# Side-chain swaps in an antibody against a helix-turn-helix protein

Our starting design was an antibody Fv modelled against a DNA-binding helix-turn-helix protein from the Terrabacteria group.

The target: MNKYEVNIYDQIARNIKKYRHEAGITQAVLAERVGVSHEFIRRIESKKGAKTFSVDTIWKISLALNIEVGKLFEIDIDEVVNS

The starting Fv: VH: EVQLVQSGAEVKKPGASVKVSCKASGYNIGYHKTYWVRQAPGQGLEWIGEILKQLGYTNFNEKFKSRATLTVDTSTSTAYLELSSLRSEDTAVYYCARYPRYDYWGQGTLVTVSS VL: DIQMTQSPSSLSASVGDRVTITCKASQNIKNALAWFQQKPGKAPKGLIYSISKLQSGVPSRFSGSGSGTDFTLTISSLQPEDFATYYCQQTYSLRPTFGQGTKVEIK

Backbone model:
């Protein structure tokens, strides 16, 4: 991978935030649907710190957002997350 | 084709229970949230609760939480709403709908509670 | 709970008129606002989600706008098939709530 590629967990986190906003729900609502703490979702979506999370967690989030899990893995060069 | 078909109208006495079914075709009901909404005669829409079977997630309007049970049977592709301790004010048309955005609705089930 | 208040409660308009229905939330709900149409004897039908996004198959004469606490559904040129009751709904909280409805009658 070249040095300009986004870390896959950072990309998944950006997609989680994107699709959560498209769903019109808060981090707290997403956390409740997934069965995790609000702090867990906040940490995933945070730009600070190294983060990893399980495939099981990614799957559960995709169900809670009602999107195909593959959408969380999209690498979209045309969408720059500014938050 | 996505379709939701509900069970037929029911007449109940106060204190009884009712179980309304919502059979889904054209998608896997376990992977989509199912909403339940009711409408009393001449009144607006009232959200009852929702279920996402695959996550073991349910959420209820507090008004119904002690009396309502939501289940999904994936083998029959059917969601169920059970409402117990019925009162006359529970007389309404009960609807199921699919997430996201309520894009598919069942035809409604009239439940009449009369003493 | 977040209360949703619609106005007017009813209105009468002619075919071709521009119709505007408002919905006010008791607190900021960001973009978590949907609109529904219900014709007599029928199940509700989703029209708009996320304030302004049209559901699939919804005619372009329907539009939504607003932000925060104040939202508007507009029908740019009322058609005979638009005779219905319209509901707003917030999905911001864990407990979605509906407005009380606005009945649109065509003269």
């Amino acid at each position: 991978m070249n040095k300009y590629e986004v870390n896959i967990y950072d990309q998944i986190a950006r997609n989680i935030k994107k699709y959560r906003h498209e769903a019109g729900i808060t981090q707290a609502v997403l956390a409740e649907r997934v069965g995790v703490s609000h702090e867990f979702i906040r940490r995933i979506e945070s730009k600070k710190g190294a983060k990893t999370f399980s495939v099981d967690t990614i799957w559960k989030i995709s169900l809670a957002l009602n999107i195909e899990v593959g959408k969380l893995f999209e690498i979209d060069i045309d969408e720059v997350v500014n938050s | 084709e996505v379709q939701l078909v509900q069970s037929g109208a029911e007449v109940k006495k106060p204190g009884a229970s009712v179980k309304v079914s919502c059979k889904a075709s054209g998608y896997n009901i376990g992977y989509h949230k199912t909403y339940w909404v009711r409408q009393a005669p001449g009144q607006g829409l009232e959200w009852i609760g929702e279920i996402l079977k695959q996550l073991g997630y349910t959420n209820f309007n507090e008004k119904f939480k002690s009396r309502a049970t939501l289940t999904v049977d994936t083998s029959t592709s059917t969601a169920y709403l059970e409402l117990s301790s019925l009162r006359s004010e529970d007389t309404a048309v009960y609807y199921c709908a699919r997430y996201p955005r309520y894009d598919y609705w069942g035809q409604g089930t009239l439940v009449t509670v009369s003493s | 709970d977040i209360q949703m208040t619609q106005s007017p409660s009813s209105l009468s308009a002619s075919v071709g008129d521009r119709v505007t229905i408002t919905c006010k939330a008791s607190q900021n709900i960001k973009n978590a606002l949907a609109w529904f149409q219900q014709k007599p004897g029928k199940a509700p039908k989703g029209l708009i989600y996320s304030i302004s996004k049209l559901q699939s198959g919804v005619p372009s004469r329907f539009s939504g706008s607003g932000s925060g606490t104040d939202f508007t559904l507009t029908i740019s040129s009322l058609q005979p098939e638009d005779f219905a009751t319209y509901y707003c709904q917030q999905t911001y909280s864990l407990r979605p709530t509906f407005g009380q409805g606005t009945k649109v009658e065509i003269k």

VH sat against the target's helical residues W59, K60, L63 and A64, reaching E32 and R33 on another helix and N66 in a loop. VL lay along the target from H21 to E32, across the loop containing G24 and T26. Numbering runs sequentially along each chain.

Every structure and binding change here came from a model's prediction of the interface, not from measurement. Each trial was compared with the parent, the best design up to that point.

## Trial 1: VH Y31L + VL Y92H

We began with VH Y31, in CDR-H1, resting on target W59 and L63, and VL Y92, in CDR-L3, lying against target T26. The pair of swaps ranked better and became the parent.

VH L31 kept the same hydrophobic partners, while VL H92 hydrogen-bonded to the backbone of target G24. Leucine suits a nonpolar patch and histidine an exposed backbone, so either could have helped.

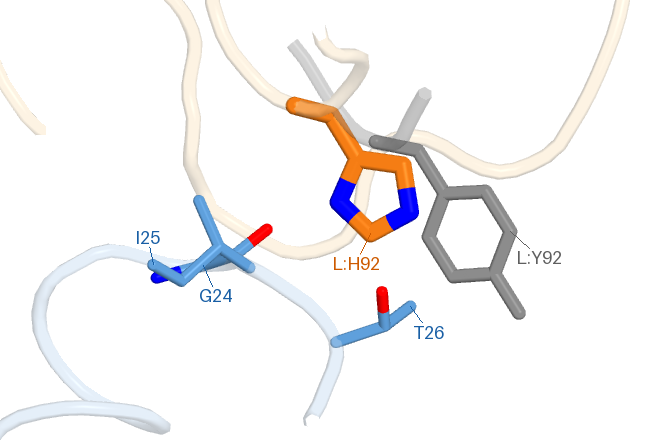
VL Y92H beside target G24, I25 and T26, with the old side chain gray, the new one orange and target residues blue. Only one of the repeated predictions is pictured each time, with dashes for its possible hydrogen bonds; the description keeps to bonds found in a majority of the models.

## Trial 2: VH L31Y + VL L94V

Here VH L31, on target W59 and L63, went back to tyrosine, and VL L94, against target V29 and E32, became valine. The variant was far less likely to bind, by the model.

It could not be placed reliably. Since the starting design had accommodated tyrosine at VH 31, suspicion fell on the valine's shorter reach, though that swap was not tested alone.

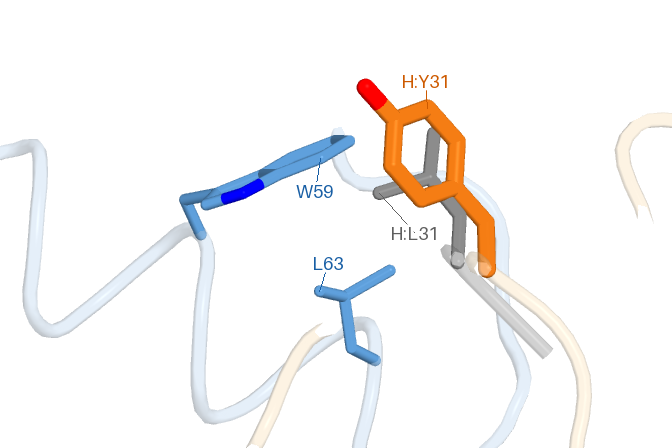
VH L31Y with target W59 and L63.

## Trial 3: VH L31D + VH Y102R

This trial replaced VH L31, on target W59 and L63, and VH Y102, a CDR-H3 residue touching target N66. The combination was computed to be strongly unfavorable.

No dependable complex emerged. Burying aspartate against nonpolar side chains is costly, which offered one explanation, but exchanging a ring for arginine may also have hurt.

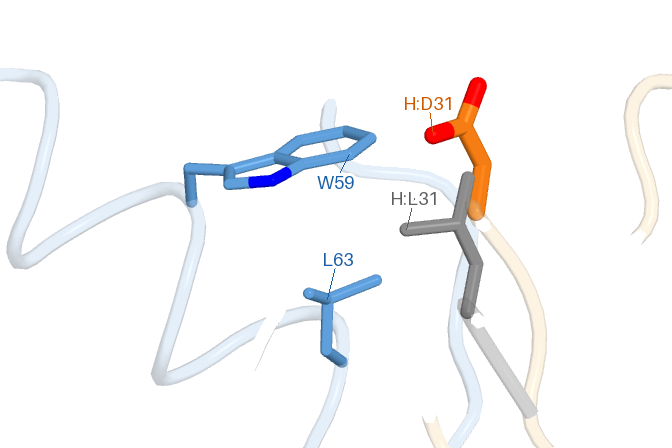
VH L31D with target W59 and L63.

## Trial 4: VH Q54F + VL A32L

VH Q54, in CDR-H2, leaned on target W59 and L63, and VL A32, in CDR-L1, sat against target G24. Enlarging both was expected to reduce affinity sharply.

The binding mode became uncertain. Phenylalanine would seem to suit its hydrophobic neighbors, but either residue might have lacked room, particularly a leucine so near the target's backbone.

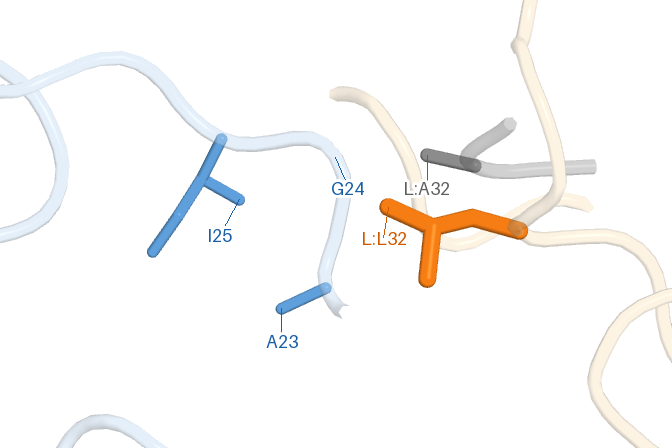
VL A32L with target A23, G24 and I25.

## Trial 5: VH Y57H

Next came a single swap of VH Y57, whose ring in CDR-H2 spanned target E32 and R33. This one ranked worse.

Histidine still met target R33 but lost E32, suggesting that the smaller ring covered too little of these long side chains.

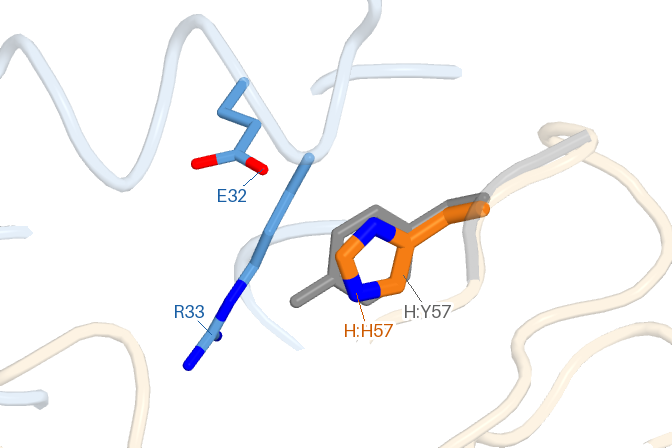
VH Y57H with target E32 and R33.

## Trial 6: VH Y57L + VL N31R

VH Y57, on target E32 and R33, now changed along with VL N31, which hydrogen-bonded to the backbone of target E22 and G24. The result was expected to be a much weaker binder.

The model settled on no clear arrangement. Leucine lacks tyrosine's broad face, and arginine may have been too long to reproduce asparagine's close bonds.

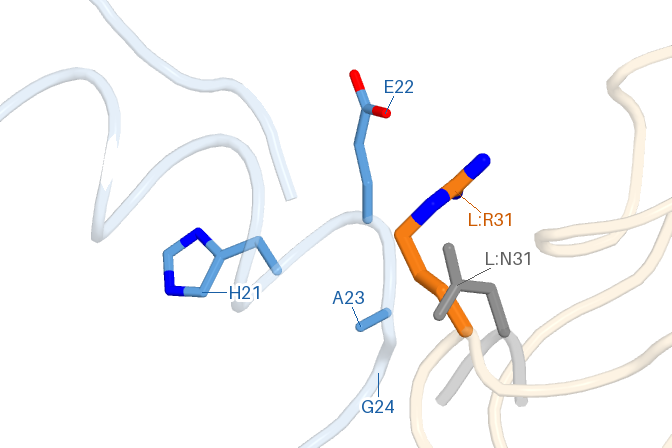
VL N31R with target H21, E22, A23 and G24.

## Trial 7: VH L52V + VL L94Y

Two leucines were exchanged: VH L52, which touched target L63 from CDR-H2, and VL L94, on target V29 and E32. The design ranked far worse.

With no trustworthy structure, we could only infer that valine fell short of its partner, that tyrosine crowded the helix, or both.

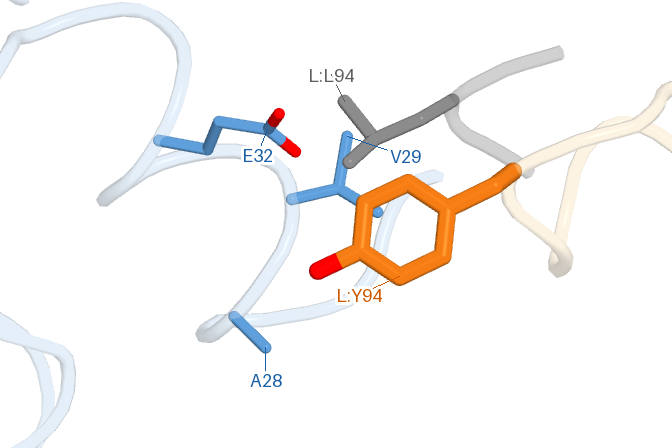
VL L94Y with target A28, V29 and E32.

## Trial 8: VL H92V + VL L94K

Both swaps fell in CDR-L3, where VL H92 bonded to the backbone of target G24 and VL L94 covered target V29 and E32. By the model, binding became far less likely.

The docking was unresolved. Valine's side chain cannot hydrogen-bond, and lysine, although it might pair with target E32, would put a charge beside nonpolar V29.

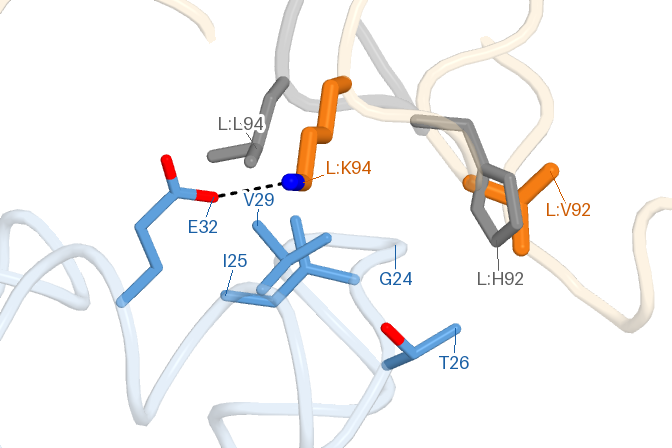
VL H92V and VL L94K with target G24, I25, T26, V29 and E32.

## Trial 9: VH L55N + VH Y102F

VH L55, in CDR-H2, nestled against target K60, L63 and A64, while VH Y102 met target N66. Swapping them was expected to cause a large drop in affinity.

The Fv had no convincing placement. Polar asparagine seemed a poor match for a largely hydrophobic site, though the missing tyrosine hydroxyl could have mattered too.

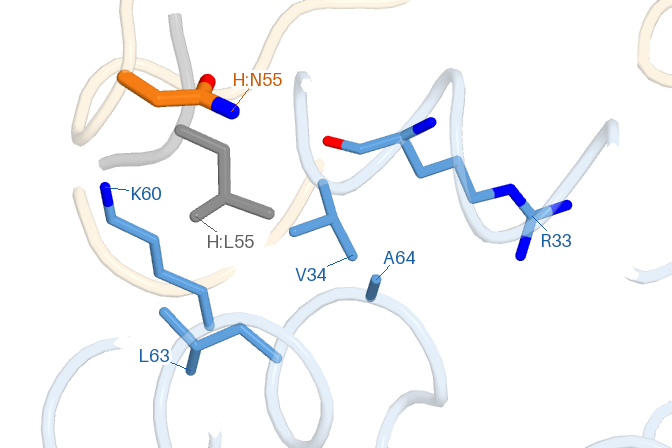
VH L55N, with the variant laid onto the parent's pose, beside target R33, V34, K60, L63 and A64.

## Trial 10: VH P100G

VH P100, in CDR-H3, had touched target N66 at the start but made no consistent contact in the parent. Glycine here was computed to be favorable and was carried forward.

It only grazed target N66, too little to explain the gain. Perhaps removing proline's rigid ring let the loop settle more comfortably.

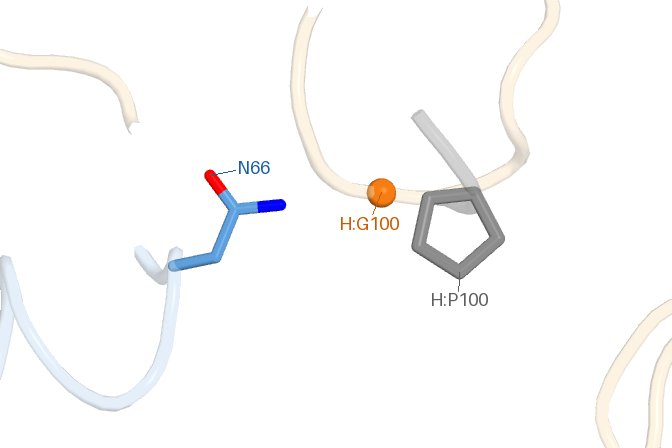
VH P100G with target N66.

## Trial 11: VH L55P + VL S50L

This pair changed VH L55, on target K60, L63 and A64, and VL S50, a CDR-L2 residue brushing target E22. It ranked far below the parent.

The predicted complex was unreliable. Proline may have bent CDR-H2 while giving up leucine's reach, and the new VL leucine brought nonpolar bulk to a polar spot.

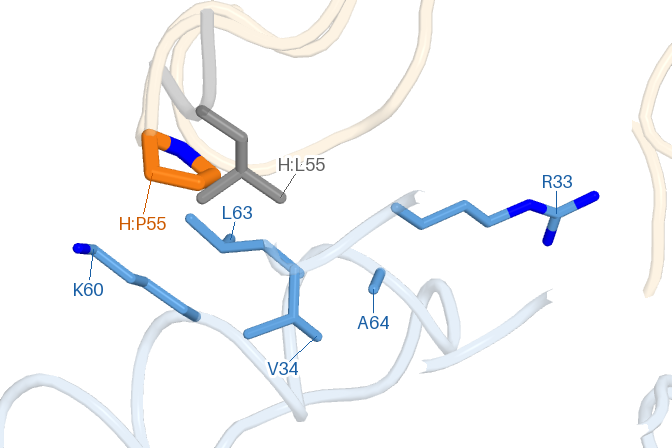
VH L55P with target R33, V34, K60, L63 and A64.

## Trial 12: VH Y99K

VH Y99, in CDR-H3, laid its side chain against target N66. With lysine there, the design was less likely to bind, by the model.

Only a glancing contact with target N66 remained. A flat ring probably supported that amide better than a flexible, charged chain could.

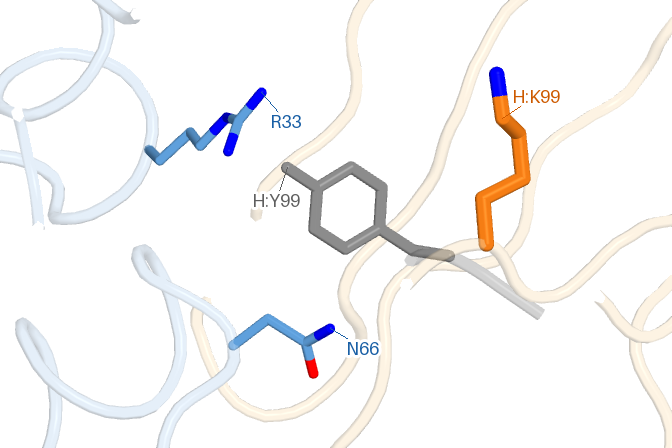
VH Y99K with target R33 and N66.

## Trial 13: VH L52Y + VL L94F

We returned to VH L52, on target L63, and VL L94, on target V29 and E32, with aromatics at both. The swaps were computed to be highly unfavorable.

The model could not position the Fv with confidence. Both sites stayed largely hydrophobic, so shape was the likelier problem. VL L94 had fared badly with smaller, larger and charged replacements, but always alongside another swap.

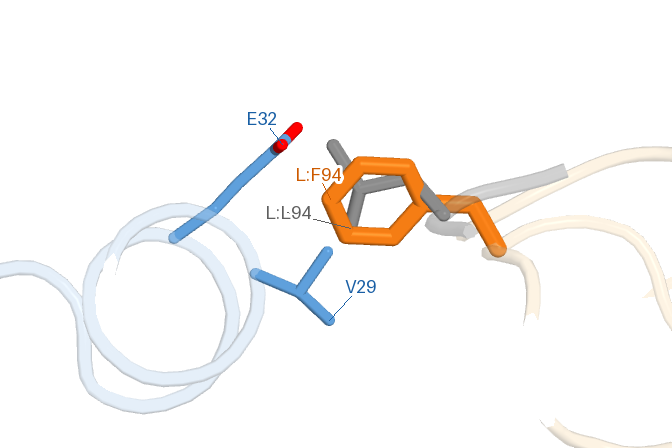
VL L94F with target V29 and E32.

## Trial 14: VH K33I + VL A32G

VH K33, in CDR-H1, held its positive charge near target R33, and VL A32 sat against target G24. These swaps were expected to enhance affinity, giving us a new parent.

VH I33 now lay against target R33, which gained a salt bridge with VH E50. VL G32 just skimmed target G24, while VL T91 hydrogen-bonded to that residue's backbone and the backbone of VL H92 bonded to target T26. In exchange, VH L55 lost target A64, and VL N31 lost its bonds to target E22 and G24.

Relief of charge repulsion was a plausible cause, as was extra room for the target's loop; the trial could not separate them.

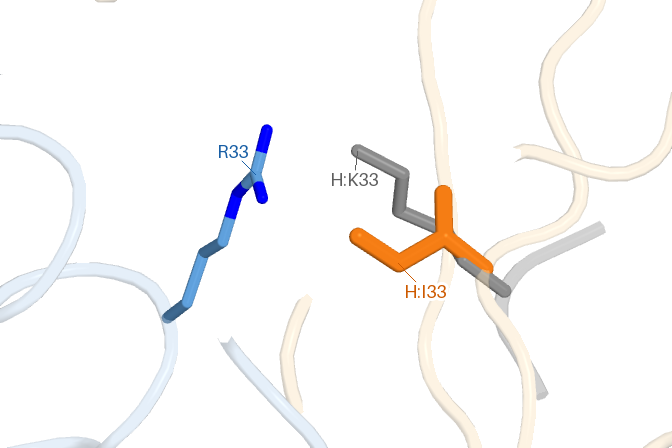
VH K33I with target R33.

## Trial 15: VH Y99K + VL S93K

In this parent, VH Y99 both rested on target N66 and hydrogen-bonded to it through the backbone, while VL S93 lightly touched target V29. The double lysine variant was expected to be a weaker binder.

VH K99 kept the backbone bond but lost the packing, echoing trial 12. VL K93 still made only slight contact, and the bond from VL H92 to target T26 disappeared. The missing ring probably contributed, leaving the role of VL K93 unclear.

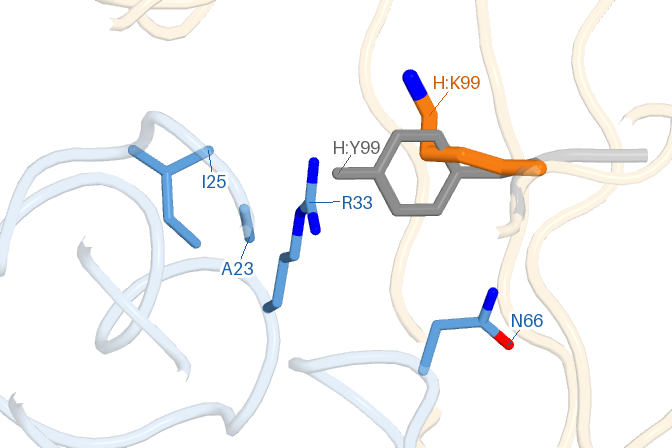
VH Y99K with target A23, I25, R33 and N66.

## What the predictions favor

The best design came from trial 14 and carried VH Y31L + VH K33I + VH P100G + VL A32G + VL Y92H. It ranked far better than the start, with a confidently predicted interface.

Its sequence: VH: EVQLVQSGAEVKKPGASVKVSCKASGYNIGLHITYWVRQAPGQGLEWIGEILKQLGYTNFNEKFKSRATLTVDTSTSTAYLELSSLRSEDTAVYYCARYGRYDYWGQGTLVTVSS VL: DIQMTQSPSSLSASVGDRVTITCKASQNIKNGLAWFQQKPGKAPKGLIYSISKLQSGVPSRFSGSGSGTDFTLTISSLQPEDFATYYCQQTHSLRPTFGQGTKVEIK

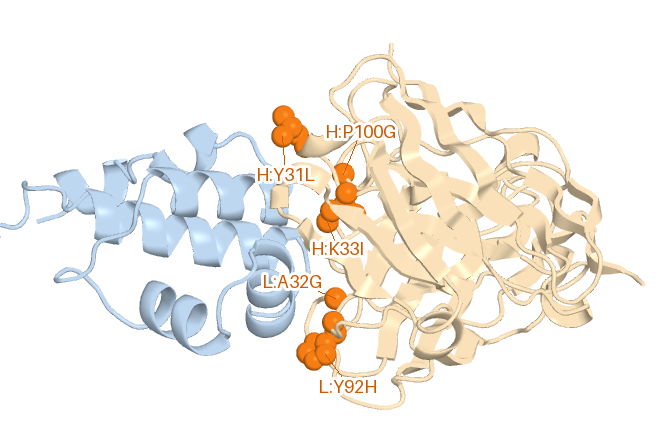
The whole final complex, with the target pale blue, the binder pale orange and side chains that differ from the start as orange spheres.

The predictions favored leucines at VH 31, 52 and 55, together with VH Q54, over the target's W59, K60 and L63 patch, and another at VL 94 against target V29 and E32. Around target R33, they favored nonpolar VH I33, acidic VH E50 and the broad ring of VH Y57. Target N66 was best served by tyrosine at VH 99 and a hydrogen bond from VH H32, with flexible glycine at VH 100.

Along target H21 to T26, the preferred design offered hydrogen bonds from VL N31, S50, T91 and H92, with VL K53 against target E22 and minimal bulk at VL 32.

The clearest things to avoid were a smaller ring at VH 57 and lysine at VH 99, each tested alone. Paired swaps also argued, less directly, against positive charge beside target R33, charge on the hydrophobic patch, resizing the interface leucines and crowding the target's G24 loop.